Exploring an antibody interface with a DUF1579 protein, one substitution at a time

The starting design was an antibody Fv, a pair of heavy and light variable domains, resting across several strands and loops of a DUF1579 domain-containing protein from a Gemmatimonadota bacterium. All structures and binding outcomes described here came from a model, and none was measured.

Target sequence: MAQDHGAMPDVSGEWEMSVEGGFGMLELTVDGYNISGFITLGDHGRLAVHSAKFDGHELYFEMSMEEVTLVFRGRVNGDEYVGEISGPHEMPNMVFTAKRTSR

Starting design: VH: QVQLVESGGGLVKPGGSLRLSCVSSGFTVIDYFMSWVRQAPGGGLEWVANIMGNGGTTYYVDSVKGRFTSSRDNTKNSLFLQLNSLRAEDTGIYYCTRAKGGEFNWGQGTLVTVSS VL: DVVLTQSPLSLPVILGQPASISCRSSQSVYLSFGGNQLNWFQQRPGQSPRRLIYKASNRDSGVPERFSGSGSGTDFTLEISRVEAEDVGIYYCMQNLKLPFTFGQGTKVEIK

Computed backbone of the complex, before any changes:
Amino acid sequence: MAQDHGAMPDVSGEWEMSVEGGFGMLELTVDGYNISGFITLGDHGRLAVHSAKFDGHELYFEMSMEEVTLVFRGRVNGDEYVGEISGPHEMPNMVFTAKRTSR
Amino acid sequence: QVQLVESGGGLVKPGGSLRLSCVSSGFTVIDYFMSWVRQAPGGGLEWVANIMGNGGTTYYVDSVKGRFTSSRDNTKNSLFLQLNSLRAEDTGIYYCTRAKGGEFNWGQGTLVTVSS
Amino acid sequence: DVVLTQSPLSLPVILGQPASISCRSSQSVYLSFGGNQLNWFQQRPGQSPRRLIYKASNRDSGVPERFSGSGSGTDFTLEISRVEAEDVGIYYCMQNLKLPFTFGQGTKVEIK
Repeated sequence: MAQDHGAMPDVSGEWEMSVEGGFGMLELTVDGYNISGFITLGDHGRLAVHSAKFDGHELYFEMSMEEVTLVFRGRVNGDEYVGEISGPHEMPNMVFTAKRTSR
Repeated sequence: QVQLVESGGGLVKPGGSLRLSCVSSGFTVIDYFMSWVRQAPGGGLEWVANIMGNGGTTYYVDSVKGRFTSSRDNTKNSLFLQLNSLRAEDTGIYYCTRAKGGEFNWGQGTLVTVSS
Repeated sequence: DVVLTQSPLSLPVILGQPASISCRSSQSVYLSFGGNQLNWFQQRPGQSPRRLIYKASNRDSGVPERFSGSGSGTDFTLEISRVEAEDVGIYYCMQNLKLPFTFGQGTKVEIK
């Protein structure tokens, strides 16, 4: 599947997140094909994201919190990002929403 | 050792302004959830504001929106709260707090008194 | 906003006896990845608050074992198994699920 990175929407910026009604924030920086950033979920601190990938419509990333790794996978449409979080096999998947508040 | 030191409180008339500071040491402020919490003379606690992220995203309790501004200087490991258009109901002790996972700390507070 | 209601608001206690404080939330404060986003703070006379309990039941560092928290979702309890003189002060619950974070009204603990 070919991707046109020159025309692909840029996901960089600050995104206000909601996870199960809880507050979060996602900061993304895009440098060519590389996506890096930080996520804050509630007051658990500001933690680095890793393994981030965006194919023009699906944004995927991971973060490690305490002793678990959480996987975020969802679709980006303009300034909206909606998807699910998965974690250890015992943890139910969680829905998240995010809205970009600054670029 | 972790320290949070607030300053900048004082006595002002209604409509006046103050700038509060929180000088932090023993940790890096951008890595923590940093907030301002105030305590009214009757003892009630109210979360007021935060600042987070590299871009300095802020959230405010409704009663202070448009009047208070939270900011941060990472090179000084410090937070600031600009208090404008002060009202009598803003009177209280203003605390700086930090949170991350199982950690939560309060500074010693700085007193703001708004009185005619 | 999430409203926290503490009871009682005034709690006279007898040294060496147990004490219990209730906090009820207007909505669940539970997160699948983070547990119950409910904290308990103690403020001794003339001091800043300090956290006793986070995630409803975890004691913060340096907090005596006589303090314990319990509950889930919307109903939470702080217990002191044997009250000591130094436990005089005001106790607050706080939710850290949604902004603005909110506190209960406080429970003033006094020795009878």

Binder residues carry H: or L: for the heavy or light chain, target residues have no prefix, and numbering runs sequentially along each chain.

The first heavy-chain binding loop, CDR-H1, lay against Arg46, while CDR-H2 covered the strand residues Glu14, Phe23, Met25 and Glu27. Side chains from both chains gathered around Asp43 in a target loop. CDR-L3 ran along Gly21 to Phe23, and CDR-L1 set L:Phe33 into a hydrophobic patch formed by Val19, Leu41, Met65, Leu70 and Met94. Each trial made one substitution in the reference, meaning the best design up to that point, and was judged against it.

The first trial was H:Thr57Ser, at a CDR-H2 threonine that hydrogen-bonded to Glu14 and leaned on Met25. The substitution was predicted to be tolerated, with no real gain, so the reference stood. Serine kept the hydrogen bond and gave up the Met25 contact, suggesting that the threonine's methyl group contributed little.

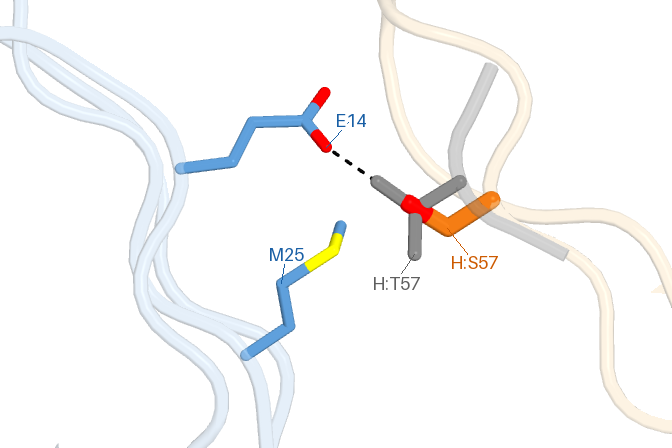
H:Thr57Ser near Glu14 and Met25, with the old side chain in gray, the new one in orange and target residues in blue. Throughout, dashed lines are the polar contacts of just the one model drawn; the text goes by what most predictions agree on, which may be fewer bonds.

Next came L:Gly34Ser, at a CDR-L1 glycine with no lasting contact with the target. This design was predicted to bind more tightly and became the reference. The serine formed a hydrogen bond to His44, and elsewhere H:Tyr59 settled against Phe23. A small polar side chain probably suited the site because it could reach the histidine without crowding its neighbors.

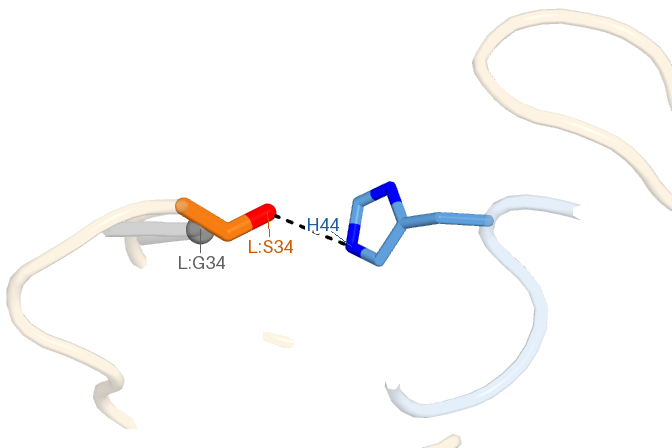
L:Gly34Ser and the target's His44.

With that serine in place, H:Asn54Lys changed a CDR-H2 residue that hydrogen-bonded to Glu27 through its backbone. Predicted binding was essentially unchanged, and the asparagine stayed. Lysine made the same backbone bond but no salt bridge to the glutamate, which may be why the added charge brought nothing.

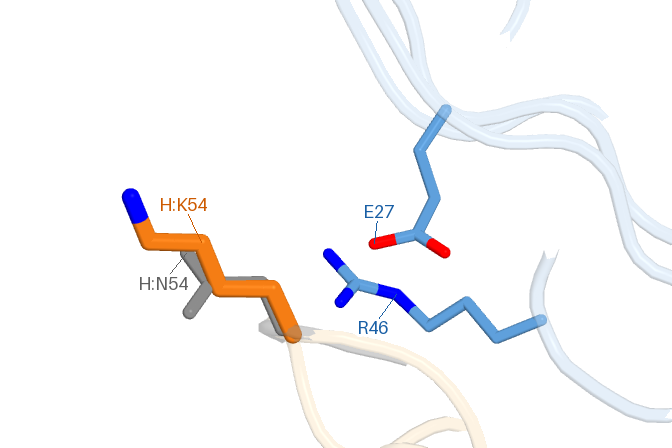
H:Asn54Lys with Glu27 and Arg46 of the target.

H:Asp31His replaced a CDR-H1 aspartate whose backbone was hydrogen-bonded to that of Arg46. It scored far below the reference. The histidine only grazed Arg46, and the backbone bond was gone. An acidic side chain is a natural neighbor for arginine, and a bulkier, mostly neutral ring plausibly held this loop in place less well.

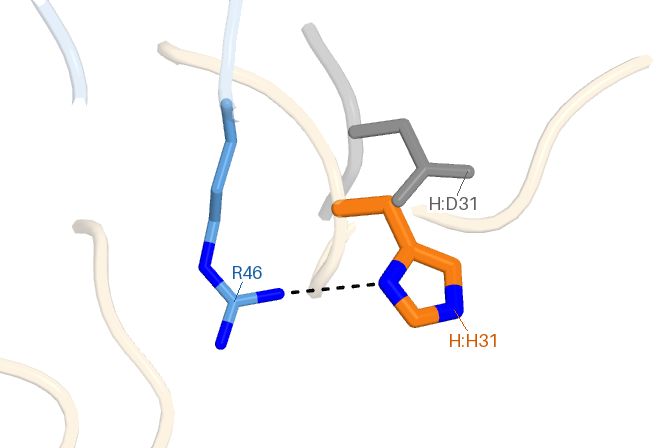
H:Asp31His beside the target's Arg46.

One position earlier, H:Ile30Tyr altered a residue that rested against the same arginine. The substitution was predicted to weaken binding. Tyrosine still lay on Arg46 and even added a hydrogen bond to it, while packing around Phe23 was rearranged. These contacts did not explain the decline, but they showed that an extra hydrogen bond need not improve a design.

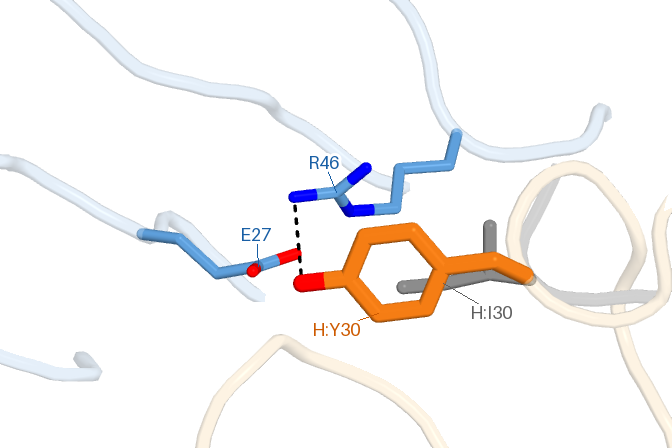
H:Ile30Tyr with target residues Glu27 and Arg46.

L:Phe33Trp enlarged the CDR-L1 ring in the hydrophobic patch, where the reference touched Val19, Leu41, Met65, Leu70, Met91 and Met94. The variant was predicted to bind more weakly. Tryptophan hydrogen-bonded to the Val19 backbone and reached His44, but left Met65, Leu70 and Met91. The larger ring apparently could not sit among those nonpolar side chains as phenylalanine had.

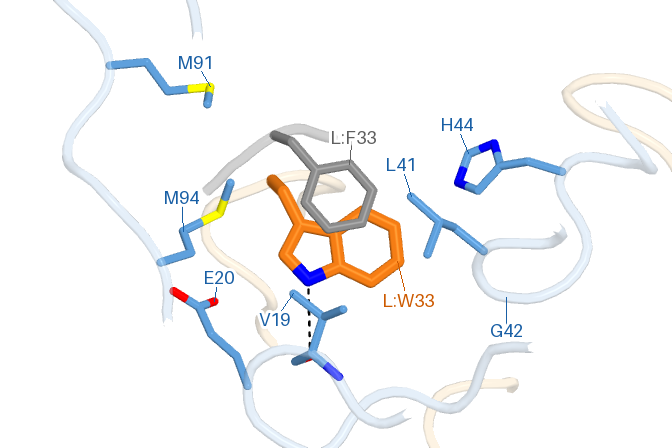
L:Phe33Trp among the target's Val19, Glu20, Leu41, Gly42, His44, Met91 and Met94.

In CDR-L3, L:Phe101Asn exchanged a ring that lay against Asp43 for a small amide. By the model, this design was much less likely to bind. Asparagine found no stable partner on the target, and H:Lys100 came away from Gly45, although H:Asp31 gained a salt bridge to Arg46. The ring may have shaped the surface that received the Asp43 loop, a job a short polar group could not do.

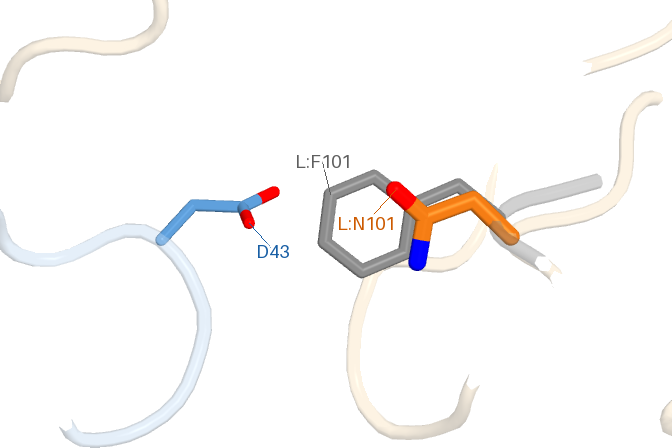
L:Phe101Asn and the target's Asp43.

The next trial, H:Lys100His, involved a CDR-H3 lysine lying across Gly45. It scored below the reference. Histidine still met Gly45, while a backbone hydrogen bond between H:Gly101 and His44 disappeared. That bond had also been lost with the tolerated H:Asn54Lys, so it was an incomplete explanation. Losing the lysine's charge or flexibility may have mattered more.

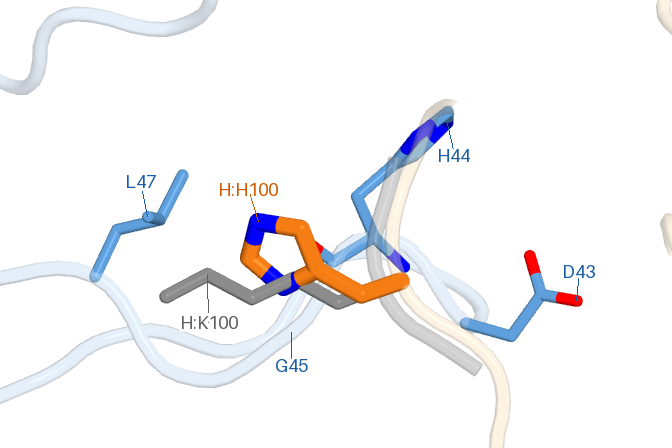
H:Lys100His with Asp43, His44, Gly45 and Leu47 of the target.

L:Ser34Val put a branched, nonpolar side chain in place of the serine that hydrogen-bonded to His44. It was predicted to be damaging. Valine pressed against His44 and Met65 but could not make the hydrogen bond, and nearby L:Ser32 lost its bonds to Glu20. The added packing seemed a poor trade for these polar links along CDR-L1.

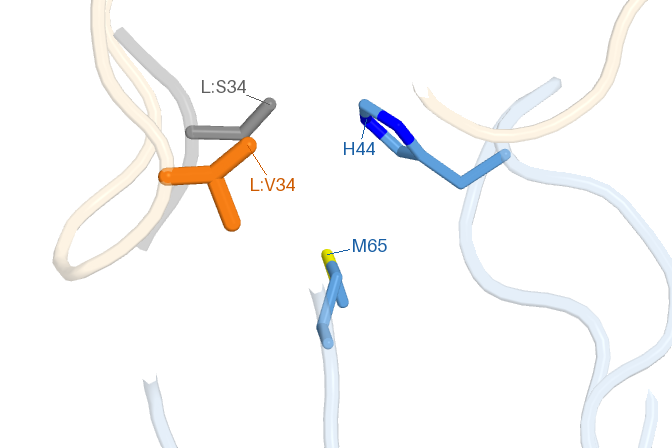
L:Ser34Val near the target's His44 and Met65.

L:Ser34Asn then offered His44 an amide in place of the same serine hydroxyl. This design scored level with the reference, which kept its serine. Asparagine hydrogen-bonded to His44 and also touched His44 and Met65, as valine had. Taken with glycine and valine, it pointed to the hydrogen bond as the useful feature here.

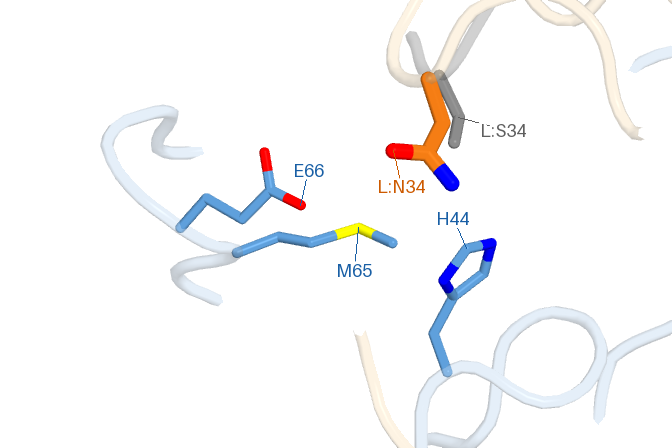
L:Ser34Asn with target residues His44, Met65 and Glu66.

H:Ala99Tyr placed a large ring where a CDR-H3 alanine had sat against Asp43. The model predicted weaker binding. Tyrosine stayed in contact with Asp43, but H:Phe33 no longer did, and H:Asp31 lost its backbone bond to Arg46. The added bulk probably nudged CDR-H1 out of position.

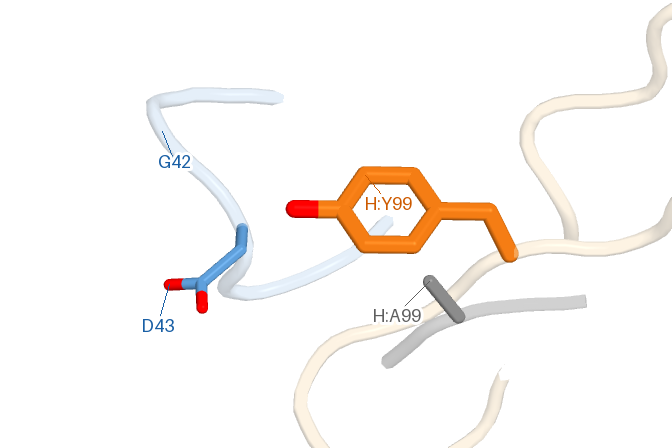
H:Ala99Tyr beside the target's Gly42 and Asp43.

In H:Gly53Arg, the original CDR-H2 glycine had only brushed Met25, Glu27 and Arg46. The substitution was predicted to be severely damaging. The model could not place this binder on the target with confidence, leaving no new contacts to interpret. There may have been no room for arginine, or the loop may have needed a backbone shape that glycine adopts easily.

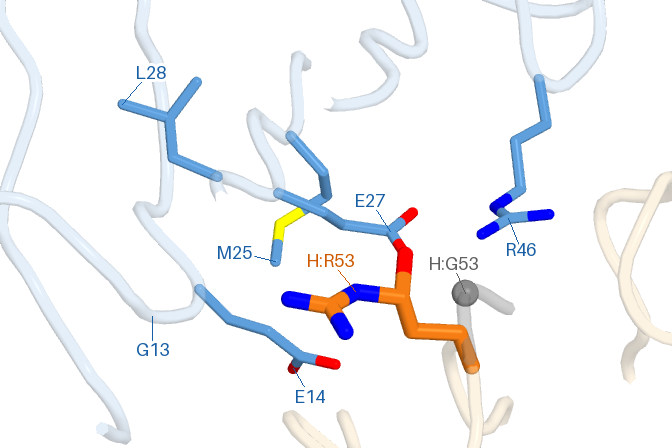
H:Gly53Arg with the target's Gly13, Glu14, Met25, Glu27, Leu28 and Arg46.

H:Lys100Arg returned to the lysine over Gly45. It was predicted to be tolerated but offered no advantage, and was not carried forward. Arginine kept the Gly45 contact, the backbone bond from H:Gly101 moved from His44 to Asp43, and the one between H:Asp31 and Arg46 was lost without evident cost. Since arginine could stand in where histidine could not, a long, positively charged side chain seemed to suit this position.

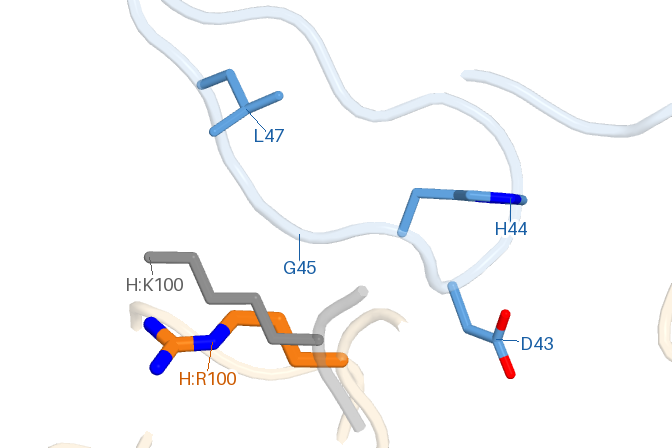
H:Lys100Arg with Asp43, His44, Gly45 and Leu47 of the target.

L:Phe33Leu put a smaller, nonaromatic side chain in place of the ring spanning the hydrophobic patch. The design was predicted to bind far more weakly. Leucine held on to Leu70, Met91 and Met94 but fell short of Val19, Leu41 and Met65. Like tryptophan, it covered only part of the patch, suggesting that shape mattered as well as hydrophobicity.

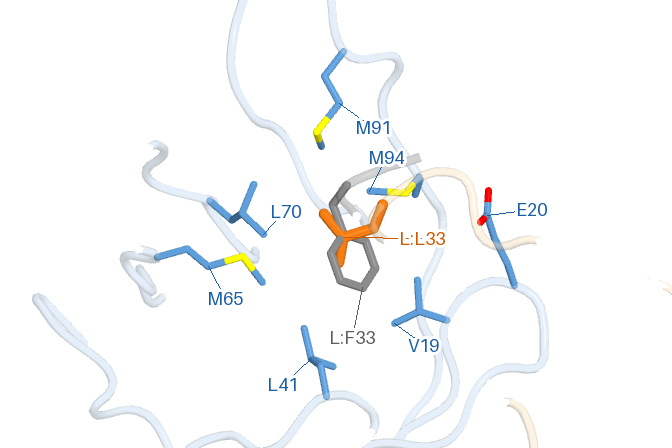
L:Phe33Leu among the target's Val19, Glu20, Leu41, Met65, Leu70, Met91 and Met94.

Also in CDR-L1, L:Leu31Asp changed a leucine in only glancing contact with Val19, Glu20 and Gly22. It scored far below the reference, and no reliable bound arrangement emerged. A negative charge close to Glu20 could have been repelled, or the leucine could have been supporting the loop that carried L:Phe33, but both explanations remained conjecture.

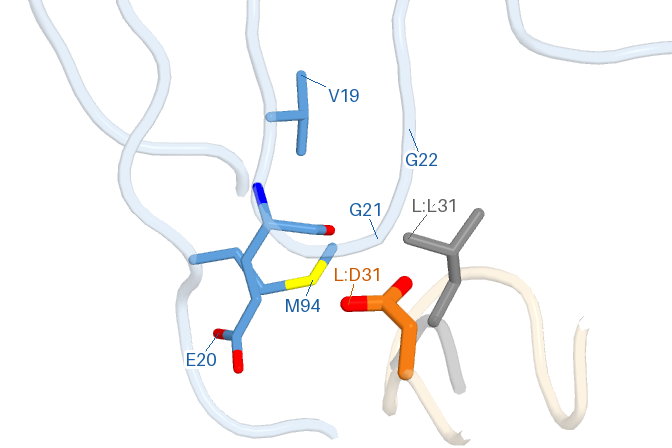
L:Leu31Asp with target residues Val19, Glu20, Gly21, Gly22 and Met94.

H:Ala99Leu revisited the alanine against Asp43. By the model, the variant was less likely to bind. Despite its size, leucine hardly met Asp43. H:Phe33 lost that residue too, while H:Ile30 lost its packing and H:Asp31 its backbone bond with Arg46. The resemblance to the tyrosine trial supported the idea that bulk here disturbed CDR-H1.

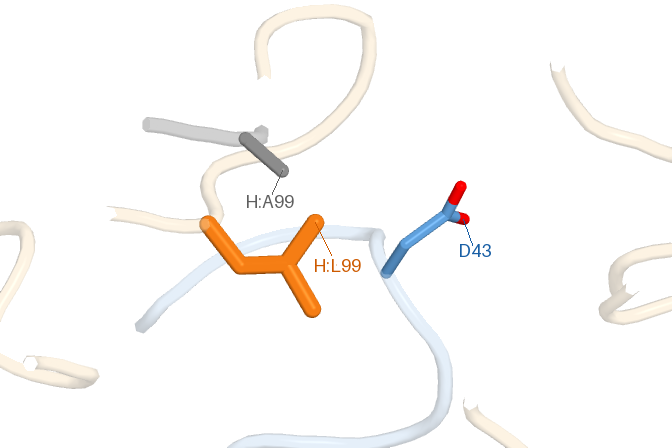
L-to-R position aside, H:Ala99Leu is shown with the target's Asp43.

H:Ile30Gly removed the side chain that rested on Arg46. This was predicted to weaken binding greatly. Glycine made only faint contact with the arginine, and losses appeared farther away, including the H:Gly55 bond to Glu14 and the L:Phe33 contact with Met65. Isoleucine probably both supported Arg46 and steadied its own loop, with a fit that neither glycine nor tyrosine reproduced.

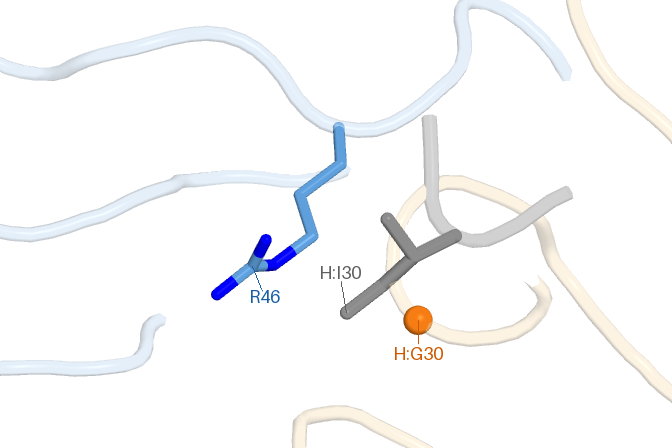
H:Ile30Gly beside the target's Arg46.

H:Gly55Lys added a long, positive side chain to a CDR-H2 residue that had bonded to Glu14 through its backbone. The substitution was predicted to be advantageous and gave a new reference. Lysine preserved that bond, lay along Glu14 and hydrogen-bonded to the backbone of Arg103. Elsewhere, L:Ser34 gained packing against His44, while some contacts lapsed, among them a salt bridge between L:Lys55 and Glu66. The benefit likely came from reaching new target surface while leaving the backbone bond intact.

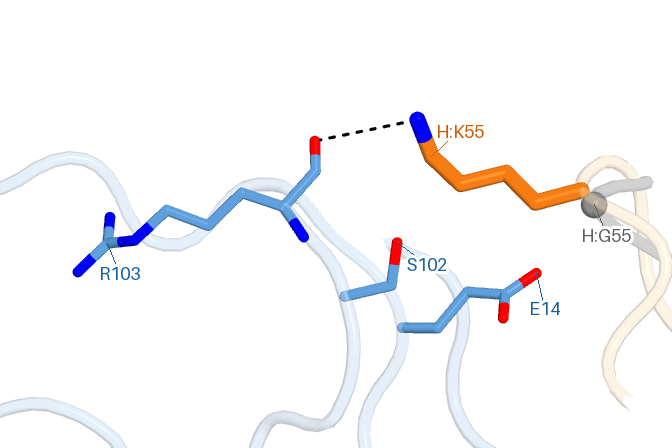
H:Gly55Lys with the target's Glu14, Ser102 and Arg103.

The best design overall therefore carried L:Gly34Ser and H:Gly55Lys. It was predicted to bind far more tightly than the starting design, and its interface was modelled with confidence.

Final design: VH: QVQLVESGGGLVKPGGSLRLSCVSSGFTVIDYFMSWVRQAPGGGLEWVANIMGNKGTTYYVDSVKGRFTSSRDNTKNSLFLQLNSLRAEDTGIYYCTRAKGGEFNWGQGTLVTVSS VL: DVVLTQSPLSLPVILGQPASISCRSSQSVYLSFSGNQLNWFQQRPGQSPRRLIYKASNRDSGVPERFSGSGSGTDFTLEISRVEAEDVGIYYCMQNLKLPFTFGQGTKVEIK

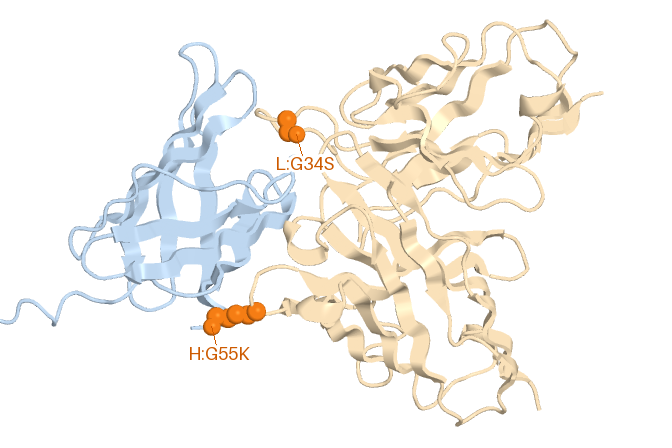
The whole final complex, with the target in pale blue, the binder in pale orange and the side chains that differ from the start as orange spheres.

For this target, the predictions favored a binder that combined a closely fitted hydrophobic anchor with well-placed polar contacts. Phenylalanine at L:33 suited the patch around Leu41, Met65, Leu70, Met91 and Met94 better than a larger or smaller side chain. The loop from Asp43 to Arg46 was best served by a hydrogen-bonding serine or asparagine at L:34, isoleucine at H:30, aspartate at H:31, a small alanine at H:99, lysine or arginine at H:100, and phenylalanine at L:101. On the strand side, lysine at H:55 extended the interface along Glu14 to Arg103, while H:57 accepted either threonine or serine and H:54 either asparagine or lysine.

The predictions argued against adding bulk at H:99, putting histidine at H:31 or H:100, and trading the hydrogen bond at L:34 for nonpolar packing. They also warned against arginine at H:53 and aspartate at L:31: a residue that scarcely touched the target was not necessarily free to change.